Engineer: The target is a MoaD/ThiS family protein from an unclassified Candidatus Bathyarchaeota, and the binder is an antibody Fv with a heavy chain (HC) and a light chain (LC).
Target: MTLEMKTVEIRVKLLGFLARLHGSGEAALRFDESPRLRDLLEKLARRKRRFRKAIFDEDGGLRWNLLILVNRRDISVLEGLDTRLRDGDEVVLAPVSHIG
Starting Fv: VH: EVQLVESGAEVKKPGASVKVSCKASGYTFTDHQIHWVRQAPGQRLEWMGWILVEYDIAKYSQKFQDRVTITRDTSASTAYMELSSLRSEDTAIYYCARFDSEKSSEDPFDSVNYLGYWGQGTLVTVSS VL: QSALTQPASVSGSPGQSITISCTGTSSDVGYLRFVSWFQQHPGKAPKLMLYDVSKRPSGVSSRFSGSKSGNTASLTISGLQAEDEADYYCSSLRFNSAHVFGGGTKLTVL

Structure prediction before any mutation:
């Protein structure tokens, strides 16, 4: 890969009931340029209606019961949904309870 | 019967560290978060952090994040809280508590949550 | 500041009803989420009395009830008994699963 391609691949791990709702505990998502976390989550939730409801509330915000880590760091100490992602980054989504 | 049994009282000098254990029984240890809450003499309850036991992911209050480490040993059904760089104001009773969740009747992806079960508390005294 | 405000003390006579308030601050979103109430006798761990504003765990007397209006939650103890003399704490859940506790209310039964 040359730097001119700007292809970005993000690895996603889905824990607990999120894996069941999505259909897999792992995904690799590709982008033409460095996405924001919000862009990743929208692509991840595409055509996954129950999964989308598990991560977004009725107002379109993130559910309070969802933990999101980027390279093992909580997004609350980063830029939240505006956190920029780079090629090879790992994003983990974990429910904070076993409600599924 | 759900029980959380904490380690015994500790006496420490300023600058030292303390590690309190919380042994769980009567339930599947990995199914629940463990929270740590302290209470200085005559003071209110103060939340310190929690651990998502199944995945070994811990979160800390902003006040403590530079000094606290919360861990667990699933084979021993035990959670741990370690507080470093102790000061006299860290003298307190340290509780572990189990985080419980129930499904919301209105939204299947939401929950009703509470700290239903508490350890007996561990007194940590920090004095010179 | 994410503090919950409770009165420092309340008192009542046996058989009376008393109410303890728990108010969130406006600078901290201003609304309580998943309010719980804890009873603490001296030297003992806190005991959950109410959760989700008004739900009682198994084994908790129906004399304990809860409500919420706006940014204030309330614990009501009816038919007050000497054994109710204790400290009472409210709590609520915040962003990132943090818990916030009130400063506590000492209930005296006269």
């Amino acid at each position: 890969m040359t730097l001119e391609m700007k292809t970005v691949e993000i690895r996603v791990k889905l824990l607990g009931f999120l894996a069941r709702l999505h259909g897999s505990g792992e995904a690799a998502l590709r982008f033409d340029e460095s996405p924001r976390l919000r862009d990743l989550l929208e692509k991840l939730a595409r055509r996954k209606r129950r999964f989308r409801k598990a991560i977004f509330d009725e107002d379109g915000g993130l559910r309070w019961n969802l933990l999101i880590l980027v390279n093992r760091r909580d997004i609350s100490v980063l830029e939240g949904l505006d956190t920029r992602l780079r090629d090879g980054d790992e994003v983990v989504l974990a429910p904070v309870s076993h409600i599924g | 019967e759900v029980q959380l049994v904490e380690s015994g009282a500790e006496v420490k000098k300023p600058g030292a560290s303390v590690k309190v254990s919380c042994k769980a029984s009567g339930y599947t240890f990995t199914d629940h978060q463990i929270h740590w809450v302290r209470q200085a003499p005559g003071q209110r309850l103060e939340w310190m952090g929690w651990i998502l036991v199944e995945y070994d992911i811990a979160k800390y209050s902003q006040k403590f994040q530079d000094r606290v480490t919360i861990t667990r040993d699933t084979s021993a059904s035990t959670a741990y809280m370690e507080l470093s760089s102790l000061r006299s104001e860290d003298t307190a009773i340290y509780y572990c508590a189990r985080f419980d969740s129930e499904k919301s009747s209105e939204d299947p992806f939401d929950s009703v949550n509470y700290l239903g079960y508490w350890g007996q508390g561990t007194l940590v005294t920090v004095s010179s | 500041q994410s503090a919950l405000t409770q009165p420092a003390s309340v008192s009542g006579s046996p058989g009376q009803s008393i109410t303890i308030s728990c108010t969130g601050t406006s600078s901290d979103v201003g609304y309580l989420r998943f309010v719980s109430w804890f009873q603490q006798h001296p030297g003992k761990a806190p005991k959950l009395m109410l959760y989700d504003v008004s739900k009682r765990p198994s084994g908790v007397s129906s004399r304990f009830s809860g409500s919420k209006s706006g940014n204030t939650a309330s614990l009501t103890i009816s038919g007050l008994q000497a054994e109710d003399e204790a400290d009472y704490y409210c709590s609520s859940l915040r962003f990132n699963s943090a818990h916030v506790f009130g400063g506590g209310t000492k209930l005296t039964v006269l």

Analyst: The structures are computed models, and whether a substitution strengthens, weakens or maintains binding is likewise a computational judgment, not a measurement.

Engineer: With the starting design as the parent, and positions counted straight along each chain, take K to G at HC position 103 with R to S at LC position 33. What does the parent have there?

Analyst: K103, in CDR-H3, rests against target I99. LC R33, in CDR-L1, only grazes target W64. The variant comes out far behind in the prediction, so the parent stays. Its pose is too uncertain to read new contacts. G has no side chain to cover I99, which may contribute, but the two substitutions can't be separated.

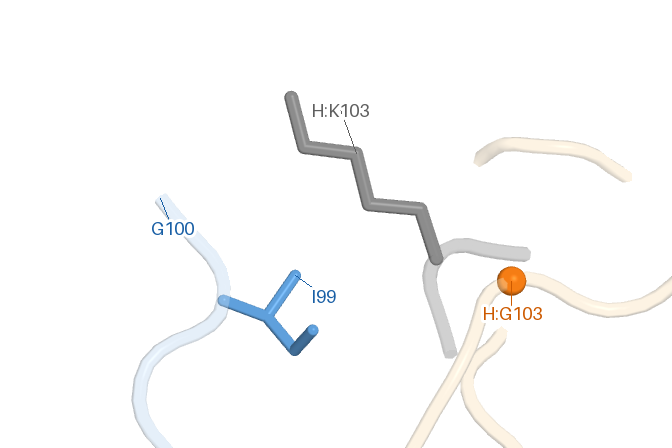
K to G at HC position 103, laid onto the parent's pose, near target I99 and G100; old side chain gray, new one orange, target residues blue. Dashes in these pictures mark polar contacts in a single prediction; the description keeps to bonds found in a majority of the models.

Engineer: Next, L to F at HC position 52 and D to T at HC position 107.

Analyst: L52, in CDR-H2, sits against target V96, and D107, in CDR-H3, forms a salt bridge with target R63. This variant is expected to be a much weaker binder, and the parent is kept. F52 actually touches more of the target, reaching A94, P95 and V96, while T107 holds nothing steadily. The likeliest reason is the lost negative charge opposite R63, though F52 isn't cleared.

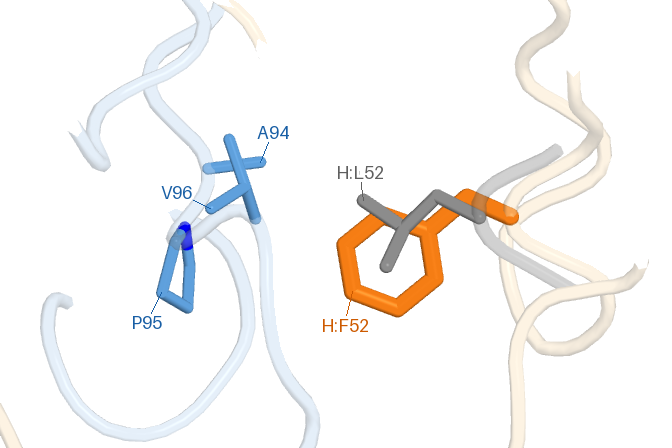
L to F at HC position 52, with target A94, P95 and V96.

Engineer: What if the charge at 107 stays: D to E there, with F to Y at HC position 109?

Analyst: D107 pairs with target R63. F109, also in CDR-H3, lies against target L21, K53, A54 and R63. The prediction puts this variant level with the parent, which is retained. E107 now pairs with target R50, while HC D110 takes up R63. Y109 keeps F109's contacts and adds F17. Both substitutions preserve the chemistry, acidic at one position and aromatic at the other, which probably explains the tie.

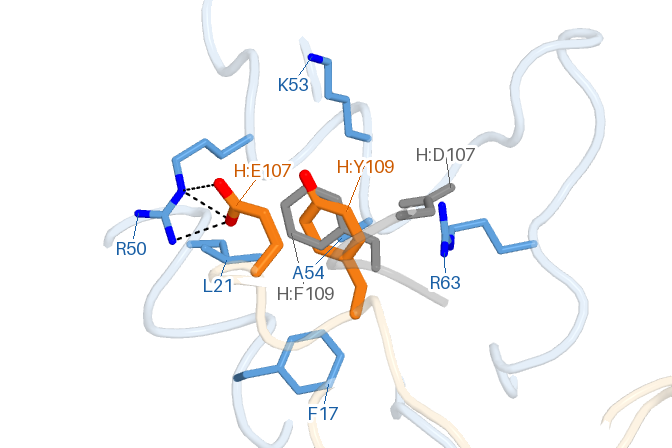
F to Y at HC position 109 and D to E at HC position 107, with target F17, L21, R50, K53, A54 and R63.

Engineer: Now Y to E at HC position 55 and K to Y at HC position 103.

Analyst: Y55, in CDR-H2, covers target L15 and hydrogen-bonds to the backbone of G16; K103 lies on I99. The variant comes out behind in the prediction and isn't adopted. E55 still touches L15 but loses the G16 bond. Y103 gains a hydrogen bond to the backbone of S97 and contact with H98 and I99. A charged side chain is a poor match for greasy L15, which may outweigh those gains.

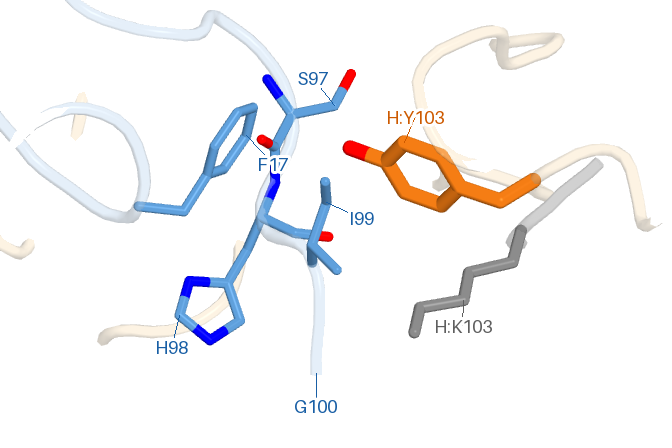
K to Y at HC position 103, with target F17, S97, H98, I99 and G100.

Engineer: And Y to W at HC position 55 with A to T at HC position 58?

Analyst: Y55 has the L15 and G16 contacts just described; A58, also in CDR-H2, has no steady contact. This variant comes out ahead in the prediction and becomes the parent, carrying both substitutions. W55 spreads over target L15, G16, P95 and H98, while T58 still touches nothing steadily. The larger aromatic surface of W is the plausible source of the gain, although T58 was never tested apart from it.

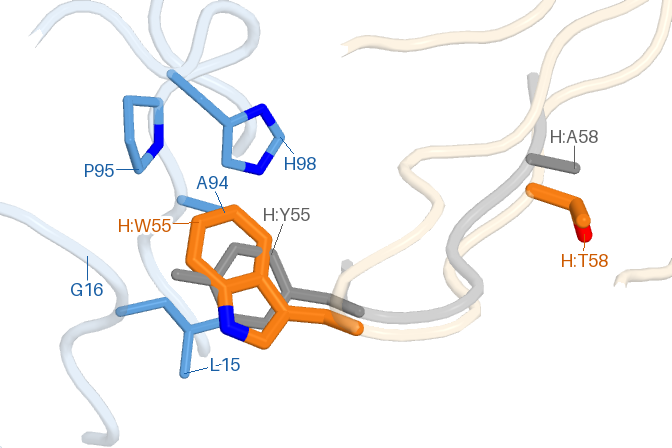
Y to W at HC position 55 and A to T at HC position 58, with target L15, G16, A94, P95 and H98.

Engineer: On that parent, consider L to W at HC position 52 and D to G at HC position 110.

Analyst: L52 rests on target V96, and D110, in CDR-H3, hydrogen-bonds to W64. The prediction places the variant far behind, so the parent is unchanged. The model is too unsure to show what replaces those contacts. W may be too bulky for position 52, and G removes D110's polar group; the pair leaves the blame undivided.

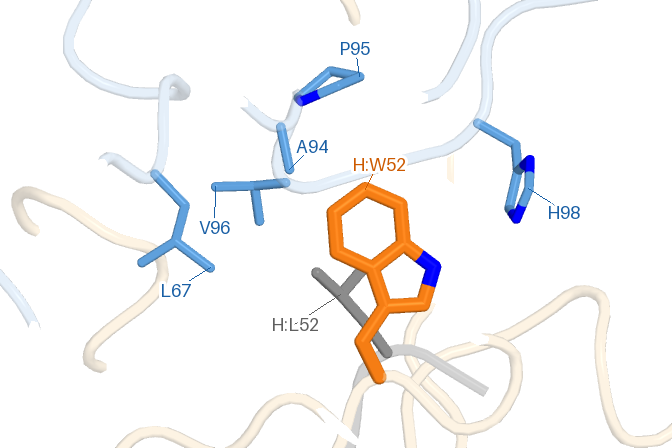
L to W at HC position 52, with target L67, A94, P95, V96 and H98.

Engineer: Turn to the light chain: R to A at position 94 and N to A at position 96.

Analyst: In CDR-L3, R94 has no steady contact, while N96 touches target L67 and hydrogen-bonds to D74. The variant is predicted to bind about as well as the parent, which remains in place. A94 merely brushes W64, and A96 makes a backbone-to-backbone hydrogen bond with W64. That new bond may offset what the N side chain gave up.

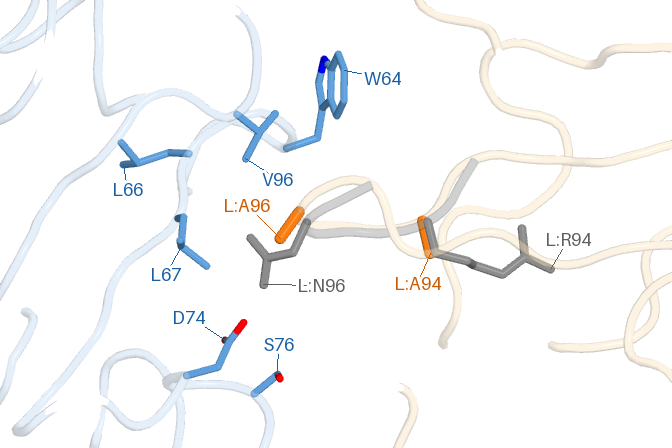
N to A at LC position 96 and R to A at LC position 94, with target W64, L66, L67, D74, S76 and V96.

Engineer: Back to CDR-H3, with K to R at HC position 103 and D to Y at HC position 110.

Analyst: K103 lies on target I99 and D110 hydrogen-bonds to W64. The variant is expected to be a weaker binder, and neither substitution is kept. R103 holds the same I99 contact, but Y110 finds no steady partner. Losing D110's polar contact is a reasonable suspect, even though HC S111 gains a hydrogen bond to S97.

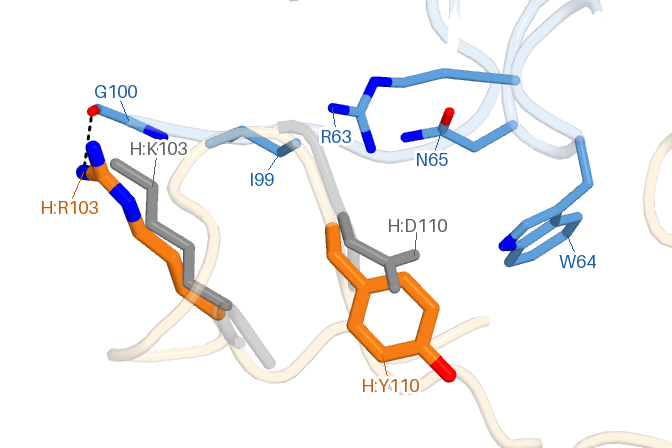
D to Y at HC position 110 and K to R at HC position 103, with target R63, W64, N65, I99 and G100.

Engineer: How about W to F at HC position 55, with E to M at HC position 102?

Analyst: W55 covers target L15, G16, P95 and H98; E102, in CDR-H3, just grazes I99. The variant comes out behind in the prediction, leaving the parent as it was. F55 keeps only L15, and M102 has no steady contact. The smaller ring covers less of the target, which fits the drop but doesn't prove its cause.

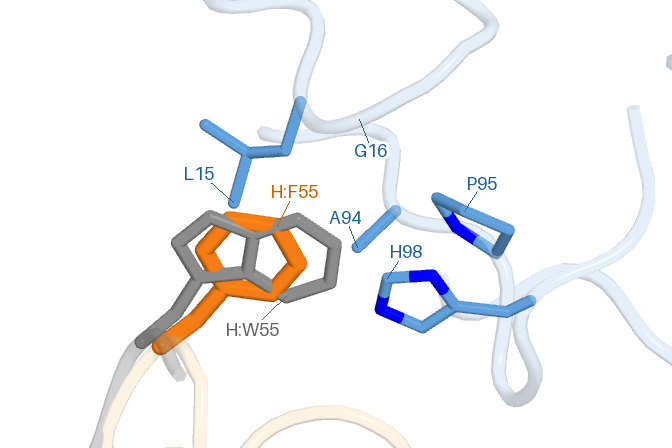
W to F at HC position 55, with target L15, G16, A94, P95 and H98.

Engineer: The same W to F at HC position 55, this time with K to V at HC position 59?

Analyst: W55's contacts are as before, and K59, in CDR-H2, has a salt bridge with target D74. Here the prediction shows no real difference, and the parent is kept. F55 touches L15 and G16, while V59 trades the salt bridge for greasy contact with L67. That trade may help balance the smaller ring, but the contacts don't settle why this variant holds level.

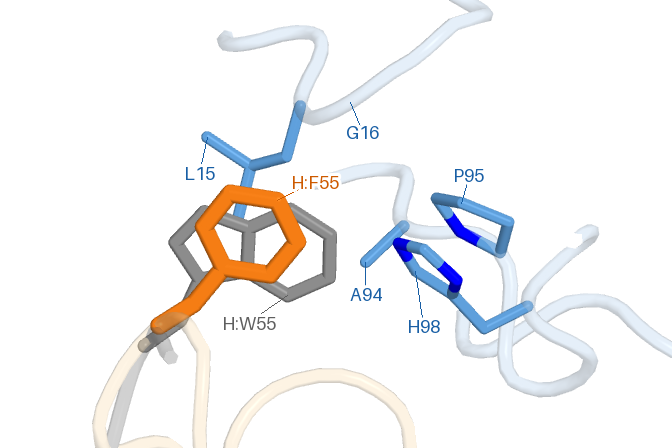
W to F at HC position 55, paired with K to V at HC position 59, with target L15, G16, A94, P95 and H98.

Engineer: Next is Q to N at HC position 33 with F to Q at HC position 99.

Analyst: Q33, in CDR-H1, hydrogen-bonds to the backbone of target V96. F99, in CDR-H3, only skims V96 and S97. The variant is expected to be a stronger binder and becomes the parent, with both substitutions carried forward. N33 keeps the V96 backbone bond, and Q99 adds another. Swapping a greasy side chain for a polar one beside exposed backbone probably helps, though the pair shares the credit.

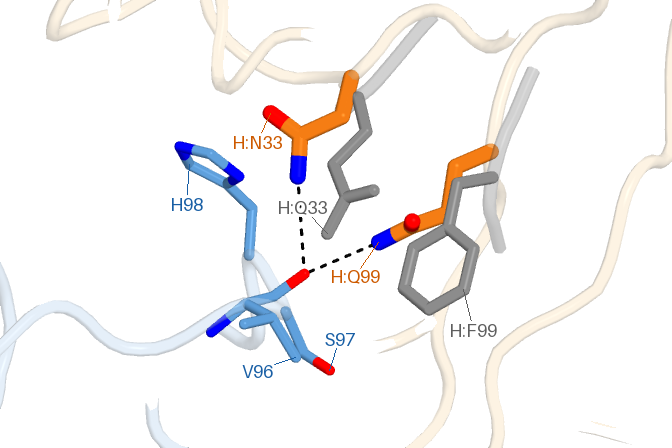
Q to N at HC position 33 and F to Q at HC position 99, with target V96, S97 and H98.

Engineer: From there, W to Q at HC position 50 and F to P at LC position 95.

Analyst: W50, in CDR-H2, lies on target V96, and LC F95, in CDR-L3, covers L62, R63 and W64. In the prediction this variant comes out ahead, so it is the new parent with both substitutions. Q50 scarcely meets V96, and P95 keeps only W64. Nearby, HC L52 and K59 both gain contact with L67. The direct contacts shrink, so they don't explain the gain; less bulk may let neighbors settle better.

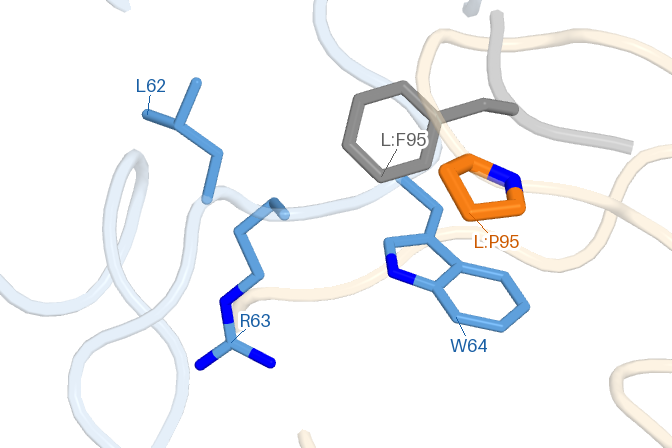
F to P at LC position 95, with target L62, R63 and W64.

Engineer: Now L to M at HC position 52 and W to Y at HC position 55.

Analyst: L52 now sits on target L67, and W55 covers L15, G16, A94 and P95. The variant is predicted to be a weaker binder, and the parent holds. M52 moves to A94 and V96. Y55 keeps L15 and hydrogen-bonds to the backbone of G16, but loses A94 and P95. That reduced aromatic coverage may matter, with M52 a possible contributor.

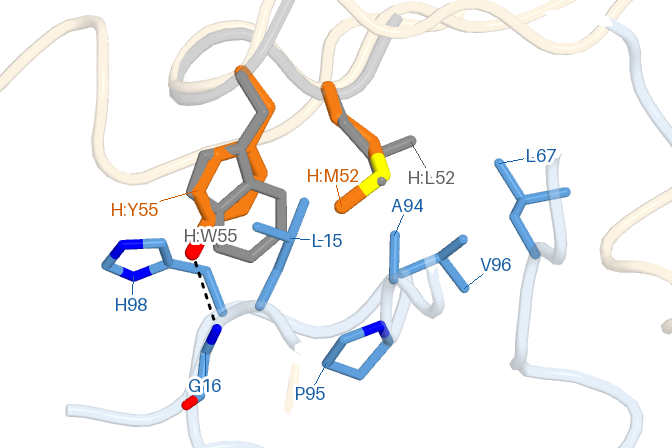
W to Y at HC position 55 and L to M at HC position 52, with target L15, G16, L67, A94, P95, V96 and H98.

Engineer: And W to Y at HC position 55 with P to W at LC position 95?

Analyst: W55 has the same four contacts, and LC P95 lies against target W64. This one also comes out behind in the prediction and is set aside. Y55 again has L15 and the G16 backbone bond, and W95 still meets W64. Hydrogen bonds from HC S111 and N113 to N65 disappear. Y55's smaller coverage is again a candidate reason, but W95 could share in it.

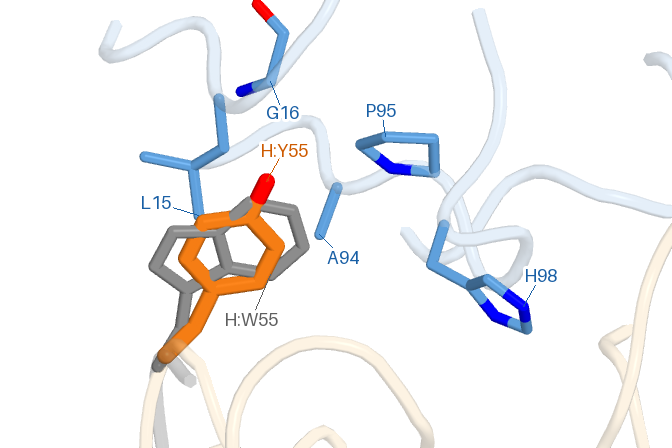
W to Y at HC position 55, with target L15, G16, A94, P95 and H98.

Engineer: Then Q to E at HC position 50 with L to M at HC position 52.

Analyst: Q50 barely reaches target V96, and L52 rests on L67. The variant is expected to be a far weaker binder, so the parent stands. E50 has no steady contact, and M52 shifts to A94 and V96. A negative charge near greasy V96 with no partner is a likely burden, though M52 arrives with it.

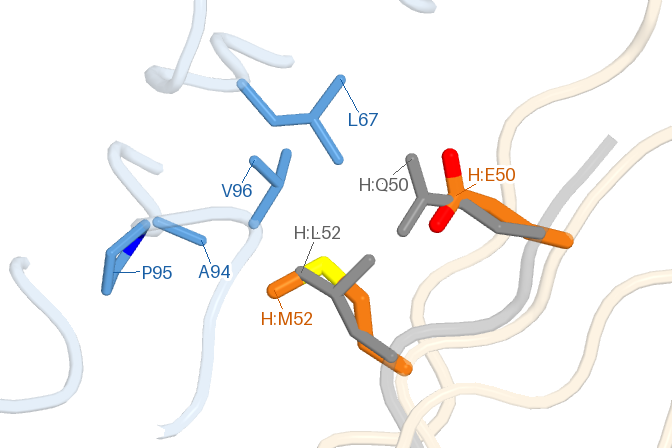
L to M at HC position 52 and Q to E at HC position 50, with target L67, A94, P95 and V96.

Engineer: Which design is best overall?

Analyst: The parent from the W to Q and F to P variant. It is predicted to be a far stronger binder than the starting design, and it carries N33, Q50, W55, T58 and Q99 in HC and P95 in LC.
Final Fv: VH: EVQLVESGAEVKKPGASVKVSCKASGYTFTDHNIHWVRQAPGQRLEWMGQILVEWDITKYSQKFQDRVTITRDTSASTAYMELSSLRSEDTAIYYCARQDSEKSSEDPFDSVNYLGYWGQGTLVTVSS VL: QSALTQPASVSGSPGQSITISCTGTSSDVGYLRFVSWFQQHPGKAPKLMLYDVSKRPSGVSSRFSGSKSGNTASLTISGLQAEDEADYYCSSLRPNSAHVFGGGTKLTVL

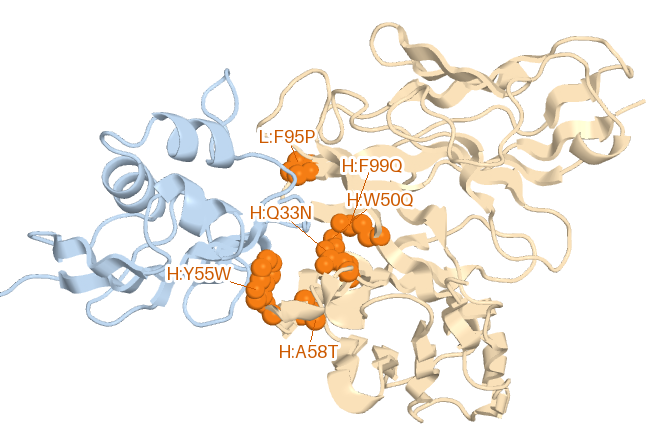
The whole final complex, target pale blue and binder pale orange, with side chains that differ from the start as orange spheres.

Engineer: What does this target want from a binder?

Analyst: The predictions favor a broad aromatic at HC 55, over target L15, G16, A94 and P95. W does best; Y and E fall behind, and F falls behind once and ties once, always alongside another substitution. HC 52 favors L against L67: variants with F, W or M there all lose ground, again never alone.

Around target R63, HC 107 should stay acidic, since E ties while the variant with T falls far behind. D is the safer choice at HC 110, where variants with G or Y do worse. HC 109 accepts F or Y against K53 and A54. K remains preferred at HC 103, on I99, because variants with G, Y or R all trail.

Polar side chains suit the V96 backbone, as with N at HC 33 and Q at HC 99, whose shares of the gain are unknown. HC 50 can be Q, but E is best avoided. In the light chain, P at 95 is favored against W64, with F and W in lower-ranked designs, while 94 and 96 tolerate A. K at HC 59 reaches both D74 and L67, yet V there ties in its one trial, so that salt bridge may not be essential.